Engineer: The target is a CarD-like/TRCF RNAP-interacting domain-containing protein from an unclassified Clostridium: MNIVNENVNHSVFGTGTIIELKDNKISVQFQESFGTKVFLYPDAFESFLKVSNPIVEQEILQELKVKQQREEVLKEKQRKEQELREKMEKLNPPKKKRVKRT

The starting design is a 91-residue minibinder: GRESLKEVAKKAMAGDLKALRAAVRVVREERRKLEKAKREKKEVPEGQVESYFLEILEKYGGPKPKGTLEELLDKLEAVVKKLEKKIEKNQ

How does it sit?

Analyst: All structures and outcomes here are computed predictions, not measurements. The binder docks mainly through helix 3. Its Gly47 and Gln48 form backbone hydrogen bonds with the target strand at Val38, and its Ser51 hydrogen-bonds to target His10. Binder Tyr52 rests against target Phe48, and binder Leu54 covers a target loop at Val12 and Phe13. From helix 1, Lys6 forms a salt bridge with target Glu46.

Engineer: What does G47E do to the glycine bonded to target Val38?

Analyst: It scores below the start, with no reliable placement. Where two backbones approach so closely, there is probably little room for a side chain.

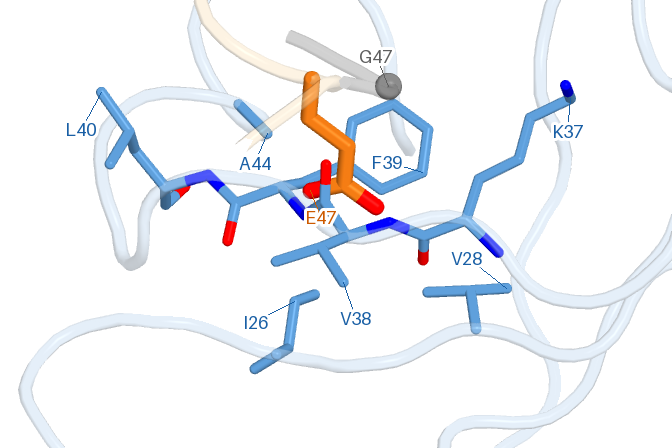
G47E overlaid on the earlier pose near target Val38 and Phe39, with the old residue gray, the new one orange and target residues blue. The close-ups each come from a single predicted structure, whose polar contacts are dashed; the text follows the consensus of the predictions, so the two can differ.

Engineer: And G47N, at the same backbone contact?

Analyst: That is also inferior by the score, and its docking is uncertain. Asparagine is neutral, so charge alone seems unlikely to be the problem. Glycine stays.

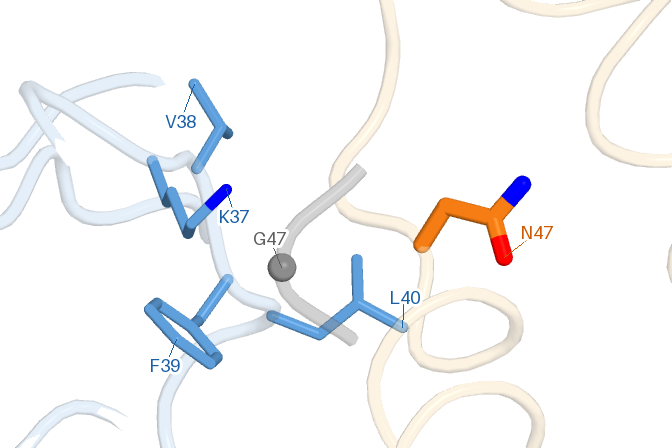
G47N overlaid on the earlier pose beside target Lys37, Val38, Phe39 and Leu40.

Engineer: Binder Lys64, in a loop, just grazes target Val12. What about K64A?

Analyst: The modelled interface deteriorates, and no dependable pose emerges. So faint a contact doesn't explain the loss.

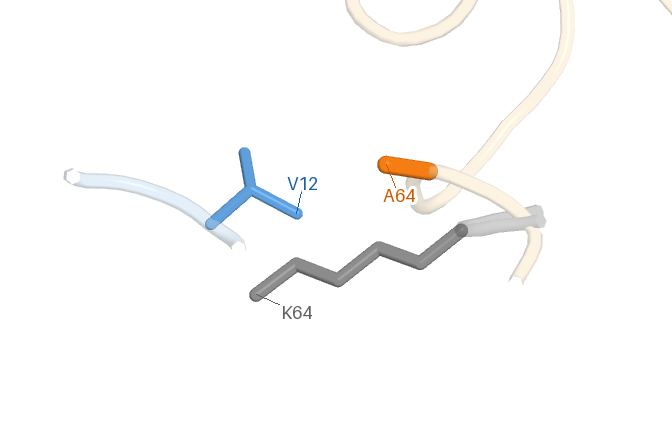
K64A overlaid on the earlier pose near target Val12.

Engineer: V44Y changes a loop residue that brushes target Val38. How does it fare?

Analyst: It scores above the start and becomes the working design. The tyrosine still only brushes Val38, but binder Glu46 now lies against that valine. The benefit may be indirect, through the shape of the loop entering helix 3.

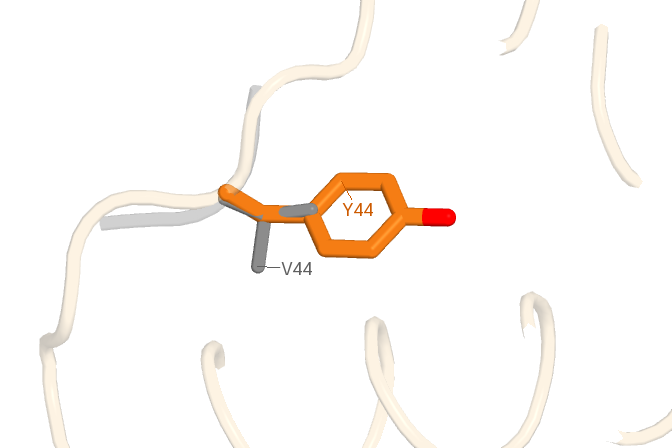
V44Y, with no target residue near enough to draw.

Engineer: What if G47W puts tryptophan at the backbone contact with target Val38?

Analyst: That candidate scores far below the working design and cannot be placed with confidence. The large ring probably forces the paired backbones apart.

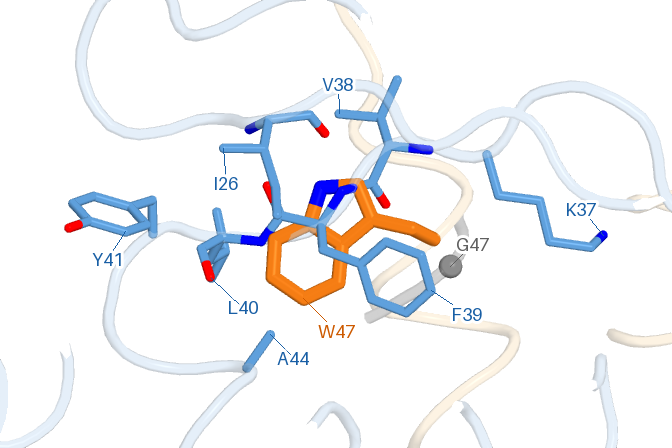
G47W overlaid on the earlier pose near target Ile26, Val38, Phe39 and Tyr41.

Engineer: Binder Gly67 is in a loop with no lasting target contact. What does G67L do?

Analyst: The score is about level. Leucine finds no steady partner, although binder Lys66 gains a salt bridge with target Glu32 and a contact with target Phe34. These bring no clear benefit, and the change isn't kept.

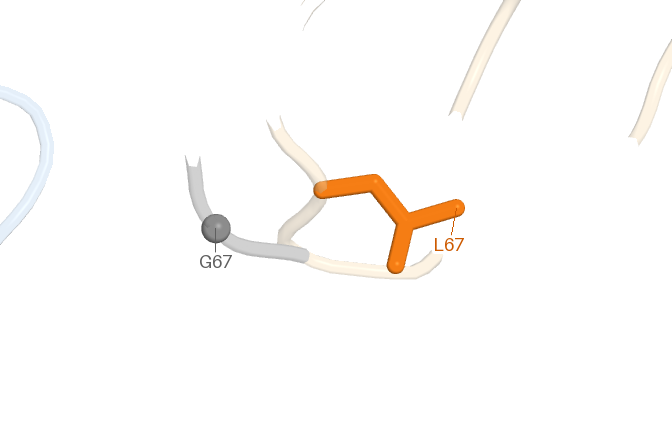
G67L, with the old binder overlaid on the new pose and no target residue near enough to draw.

Engineer: Binder Gln48 hydrogen-bonds to the target backbone at Val38 and Leu40, and touches target Leu40, Ala44 and Phe48. What about Q48D?

Analyst: It scores much the same, so glutamine remains. Aspartate keeps the bond to Leu40 and lies against target Phe39 and Leu40, losing the other contacts. A shorter hydrogen-bond acceptor may be enough here.

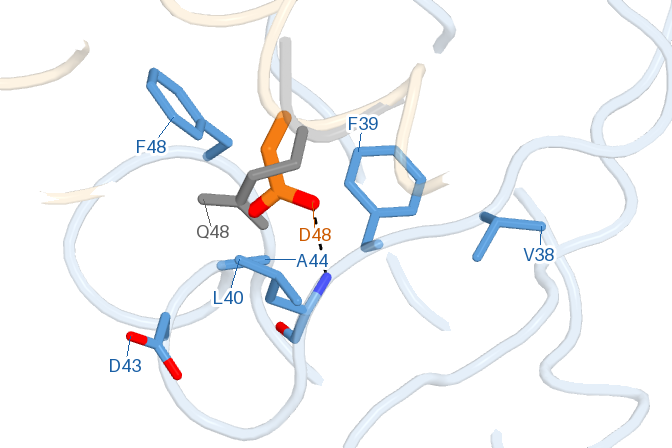
Q48D among target Val38, Phe39, Leu40, Ala44 and Phe48.

Engineer: S51F replaces the serine that bonds to target His10 and touches target Phe48. What follows?

Analyst: The modelled interface deteriorates sharply, leaving the binder's position unresolved. Despite the aromatic neighbours, the site probably suits a small hydroxyl better than a ring.

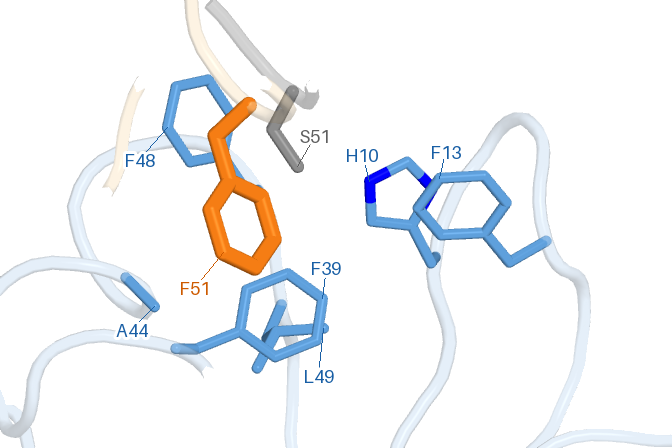
S51F overlaid on the earlier pose among target His10, Phe13, Phe39 and Phe48.

Engineer: And Y44I, where the loop tyrosine skims target Val38?

Analyst: It is far inferior by the score, with no trustworthy pose. Direct contacts don't explain that. Isoleucine and the original valine both branch near the backbone, which may suit this loop poorly.

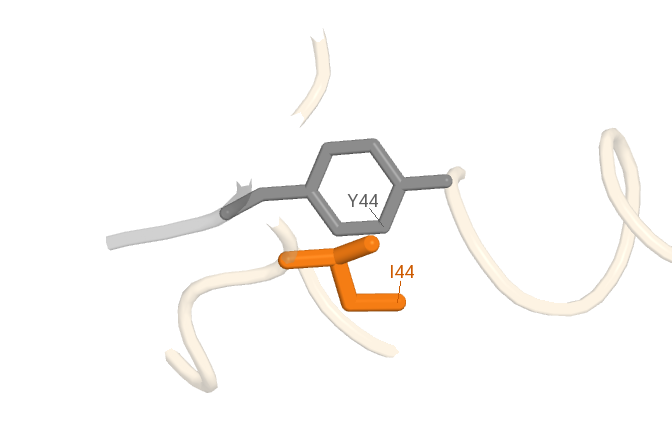
Y44I, with no target residue within drawing range.

Engineer: How does S51R compare with the serine against target His10 and Phe48?

Analyst: It scores far below, and the docking is unsettled. Arginine can form hydrogen bonds, but like phenylalanine it is probably too large for this spot.

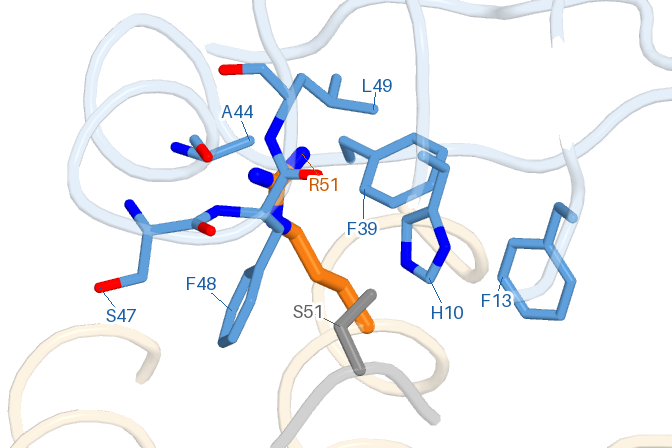
S51R overlaid on the earlier pose near target His10, Phe39 and Phe48.

Engineer: What about Q48R, at the glutamine bonded to target Val38 and Leu40?

Analyst: The modelled interface deteriorates greatly, and no convincing arrangement appears. Unlike glutamine and aspartate, arginine has no side-chain oxygen to accept a bond from the target backbone. That, or its length, may be the cause.

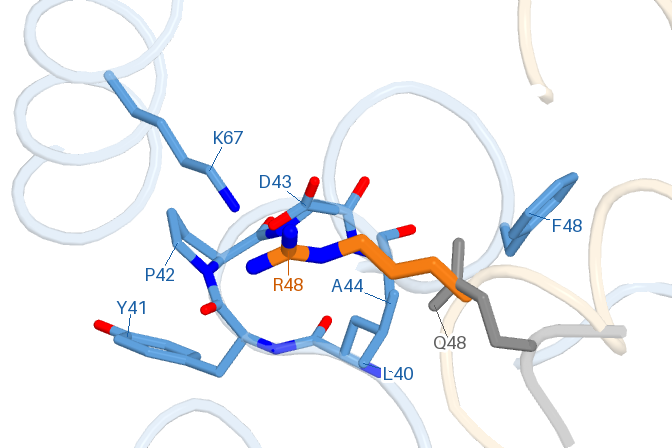
Q48R overlaid on the earlier pose near target Leu40, Asp43, Ala44 and Phe48.

Engineer: Binder Leu54 covers target Val12 and Phe13. What does L54S give?

Analyst: A candidate that scores far below the working design and lacks a reliable pose. Serine is presumably too short and polar to cover that hydrophobic patch.

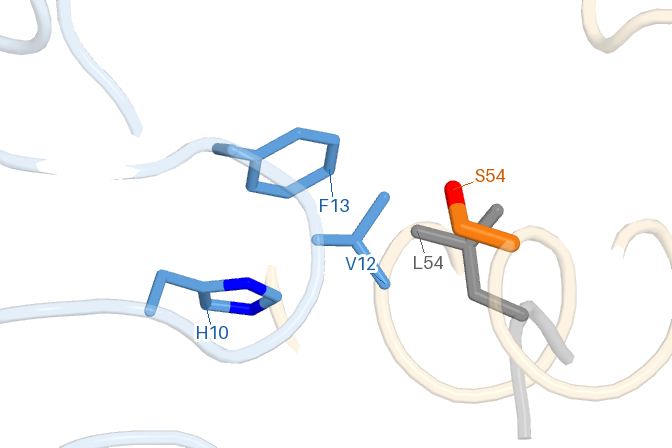
L54S beside target His10, Val12 and Phe13.

Engineer: And L54M, against the same pair?

Analyst: The score hardly moves. Methionine keeps both contacts, suggesting that the patch needs a sizeable nonpolar side chain more than one exact shape. Leucine is retained.

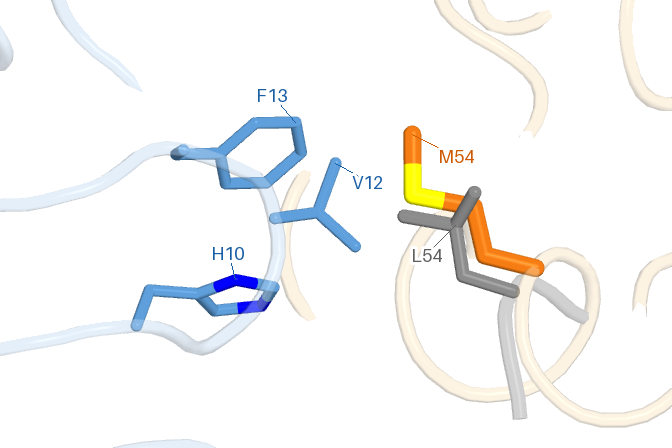
L54M beside target His10, Val12 and Phe13.

Engineer: Glu50, on binder helix 3, touches target Phe13 and forms a salt bridge with target Lys37. What happens with E50L?

Analyst: The modelled interface improves, and E50L joins V44Y in the working design. Leucine lies against both Phe13 and Lys37. Its nonpolar surface probably suits the ring and the lysine's carbon chain enough to outweigh the salt bridge. Meanwhile, binder Glu46 eases off target Val38, and binder Glu55 loses contact with target Phe48.

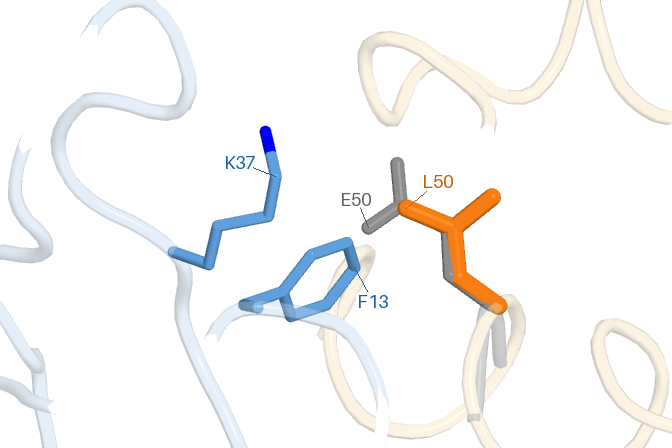
E50L beside target Phe13 and Lys37.

Engineer: Binder Glu46, early in helix 3, now only grazes target Val38. What about E46F?

Analyst: By the score it is far inferior, and its placement is doubtful. The old contact explains little, though a bulky ring might disturb the backbone pairing next door.

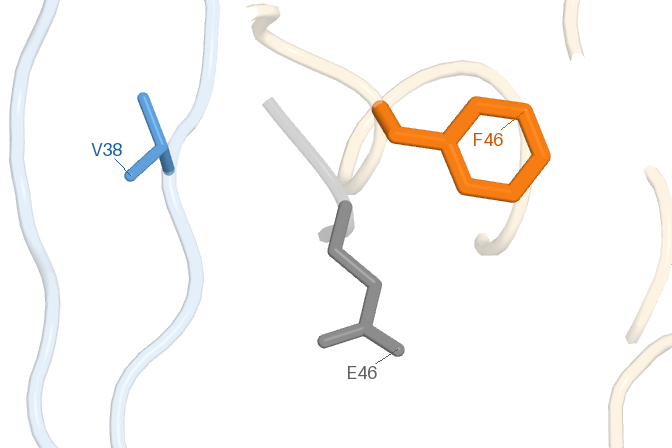
E46F near target Val38.

Engineer: P45V changes the loop proline resting on target Val38 and Leu40. How does it compare?

Analyst: It scores about even. Valine keeps both contacts and adds target Lys25, while binder Glu43 gains contact with Val38. Either compact nonpolar residue seems to serve, and proline stays.

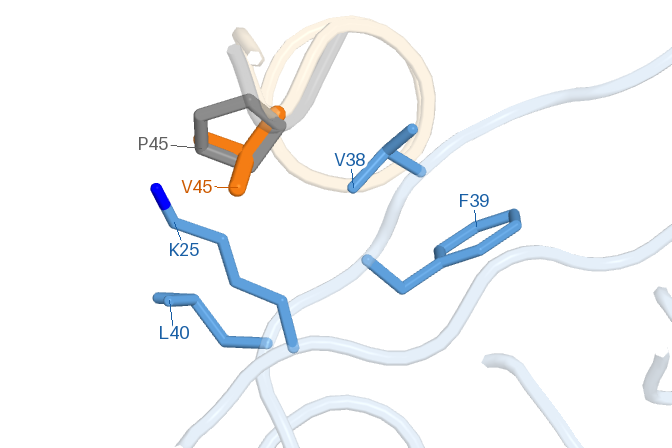
P45V among target Lys25, Val38, Phe39 and Leu40.

Engineer: And E46I, at the glutamate grazing target Val38?

Analyst: The score is essentially unchanged, so glutamate stays. Isoleucine gains a backbone hydrogen bond with Val38 and touches target Lys37, but binder Leu50 loses its contact with that lysine. The effects may cancel.

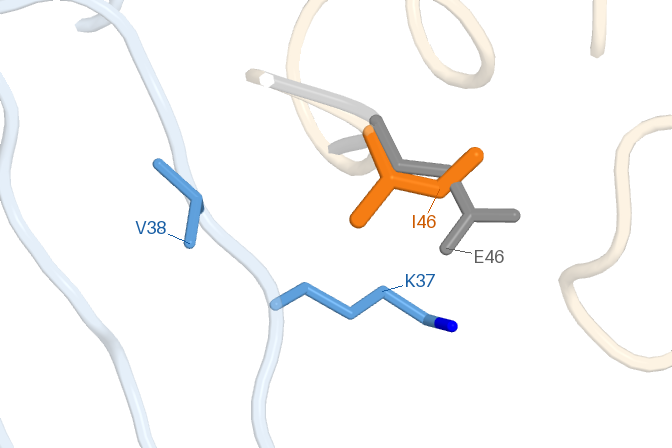
E46I beside target Lys37 and Val38.

Engineer: Binder Glu55, in helix 3, now has no persistent target contact. What does E55P do?

Analyst: It is superior by the score and is carried forward. Proline makes no steady contact either, and binder Gln48 loses its contact with target Phe48, so the contacts don't explain the gain. Proline usually disrupts helices, and it may alter the local shape here.

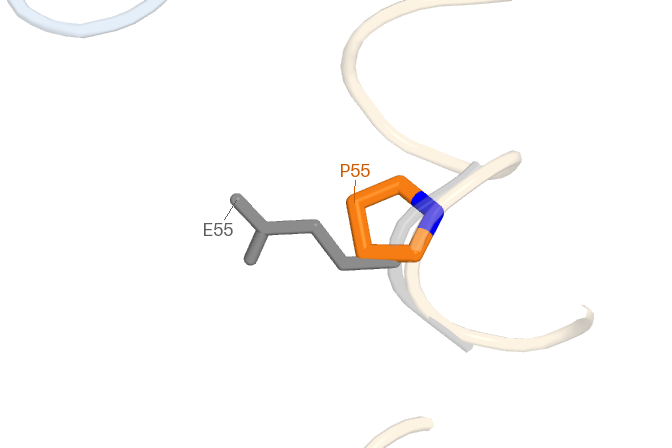
E55P, with no target residue close enough to show.

Engineer: In this working design, binder Gly47 still bonds to target Val38. How does G47E fare here?

Analyst: It scores far below, with no dependable pose. The changes elsewhere apparently make no room for a side chain at this position.

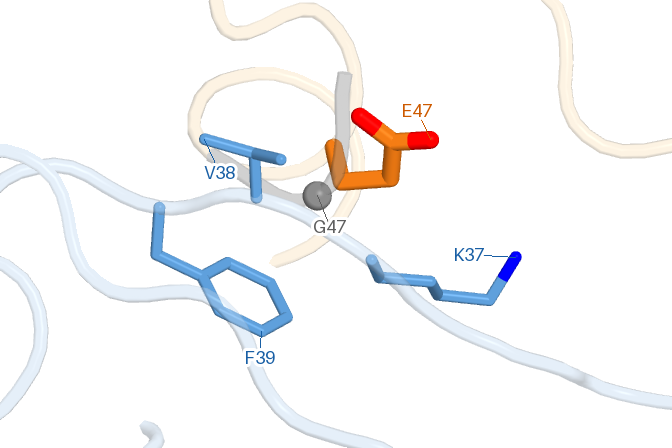
G47E beside target Lys37, Val38 and Phe39.

Engineer: Which design is best overall?

Analyst: V44Y+E50L+E55P, which scores far above the start and has a confidently predicted interface. Its sequence is: GRESLKEVAKKAMAGDLKALRAAVRVVREERRKLEKAKREKKEYPEGQVLSYFLPILEKYGGPKPKGTLEELLDKLEAVVKKLEKKIEKNQ

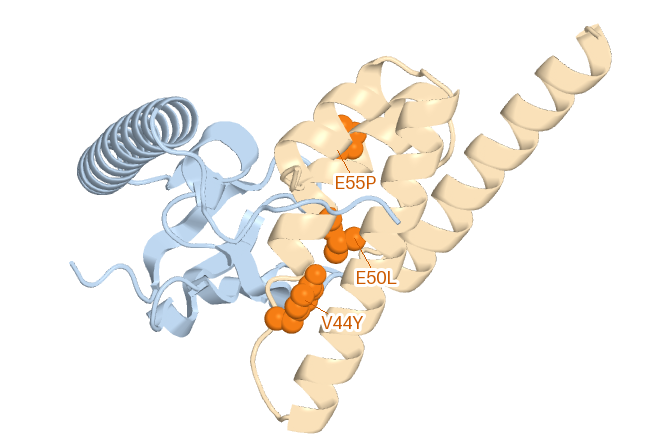
The whole final complex, with the target pale blue, the binder pale orange and the side chains of V44Y+E50L+E55P as orange spheres.

Engineer: What does this target want from a binder?

Analyst: The predictions favor a close backbone approach to the target strand at Val38, with glycine at binder position 47. Beside it, they favor a compact nonpolar residue at 45 and a side chain at 48, glutamine or aspartate, that can bond to the backbone of target Leu40. Along helix 3, they favor serine at 51 against target His10, leucine at 50 on target Phe13, and leucine or methionine at 54 over target Val12 and Phe13. Binder Tyr52 and Lys6 keep their contacts with target Phe48 and Glu46 respectively, though no candidate tests them. Binder Tyr44 and Pro55 are preferred despite little or no direct contact.

On the binder, the predictions argue against side chains at 47, bulk at 51, arginine at 48, phenylalanine at 46 and a small polar residue at 54. They also disfavor Y44I and K64A, so a loop residue that hardly meets the target is not necessarily free to change.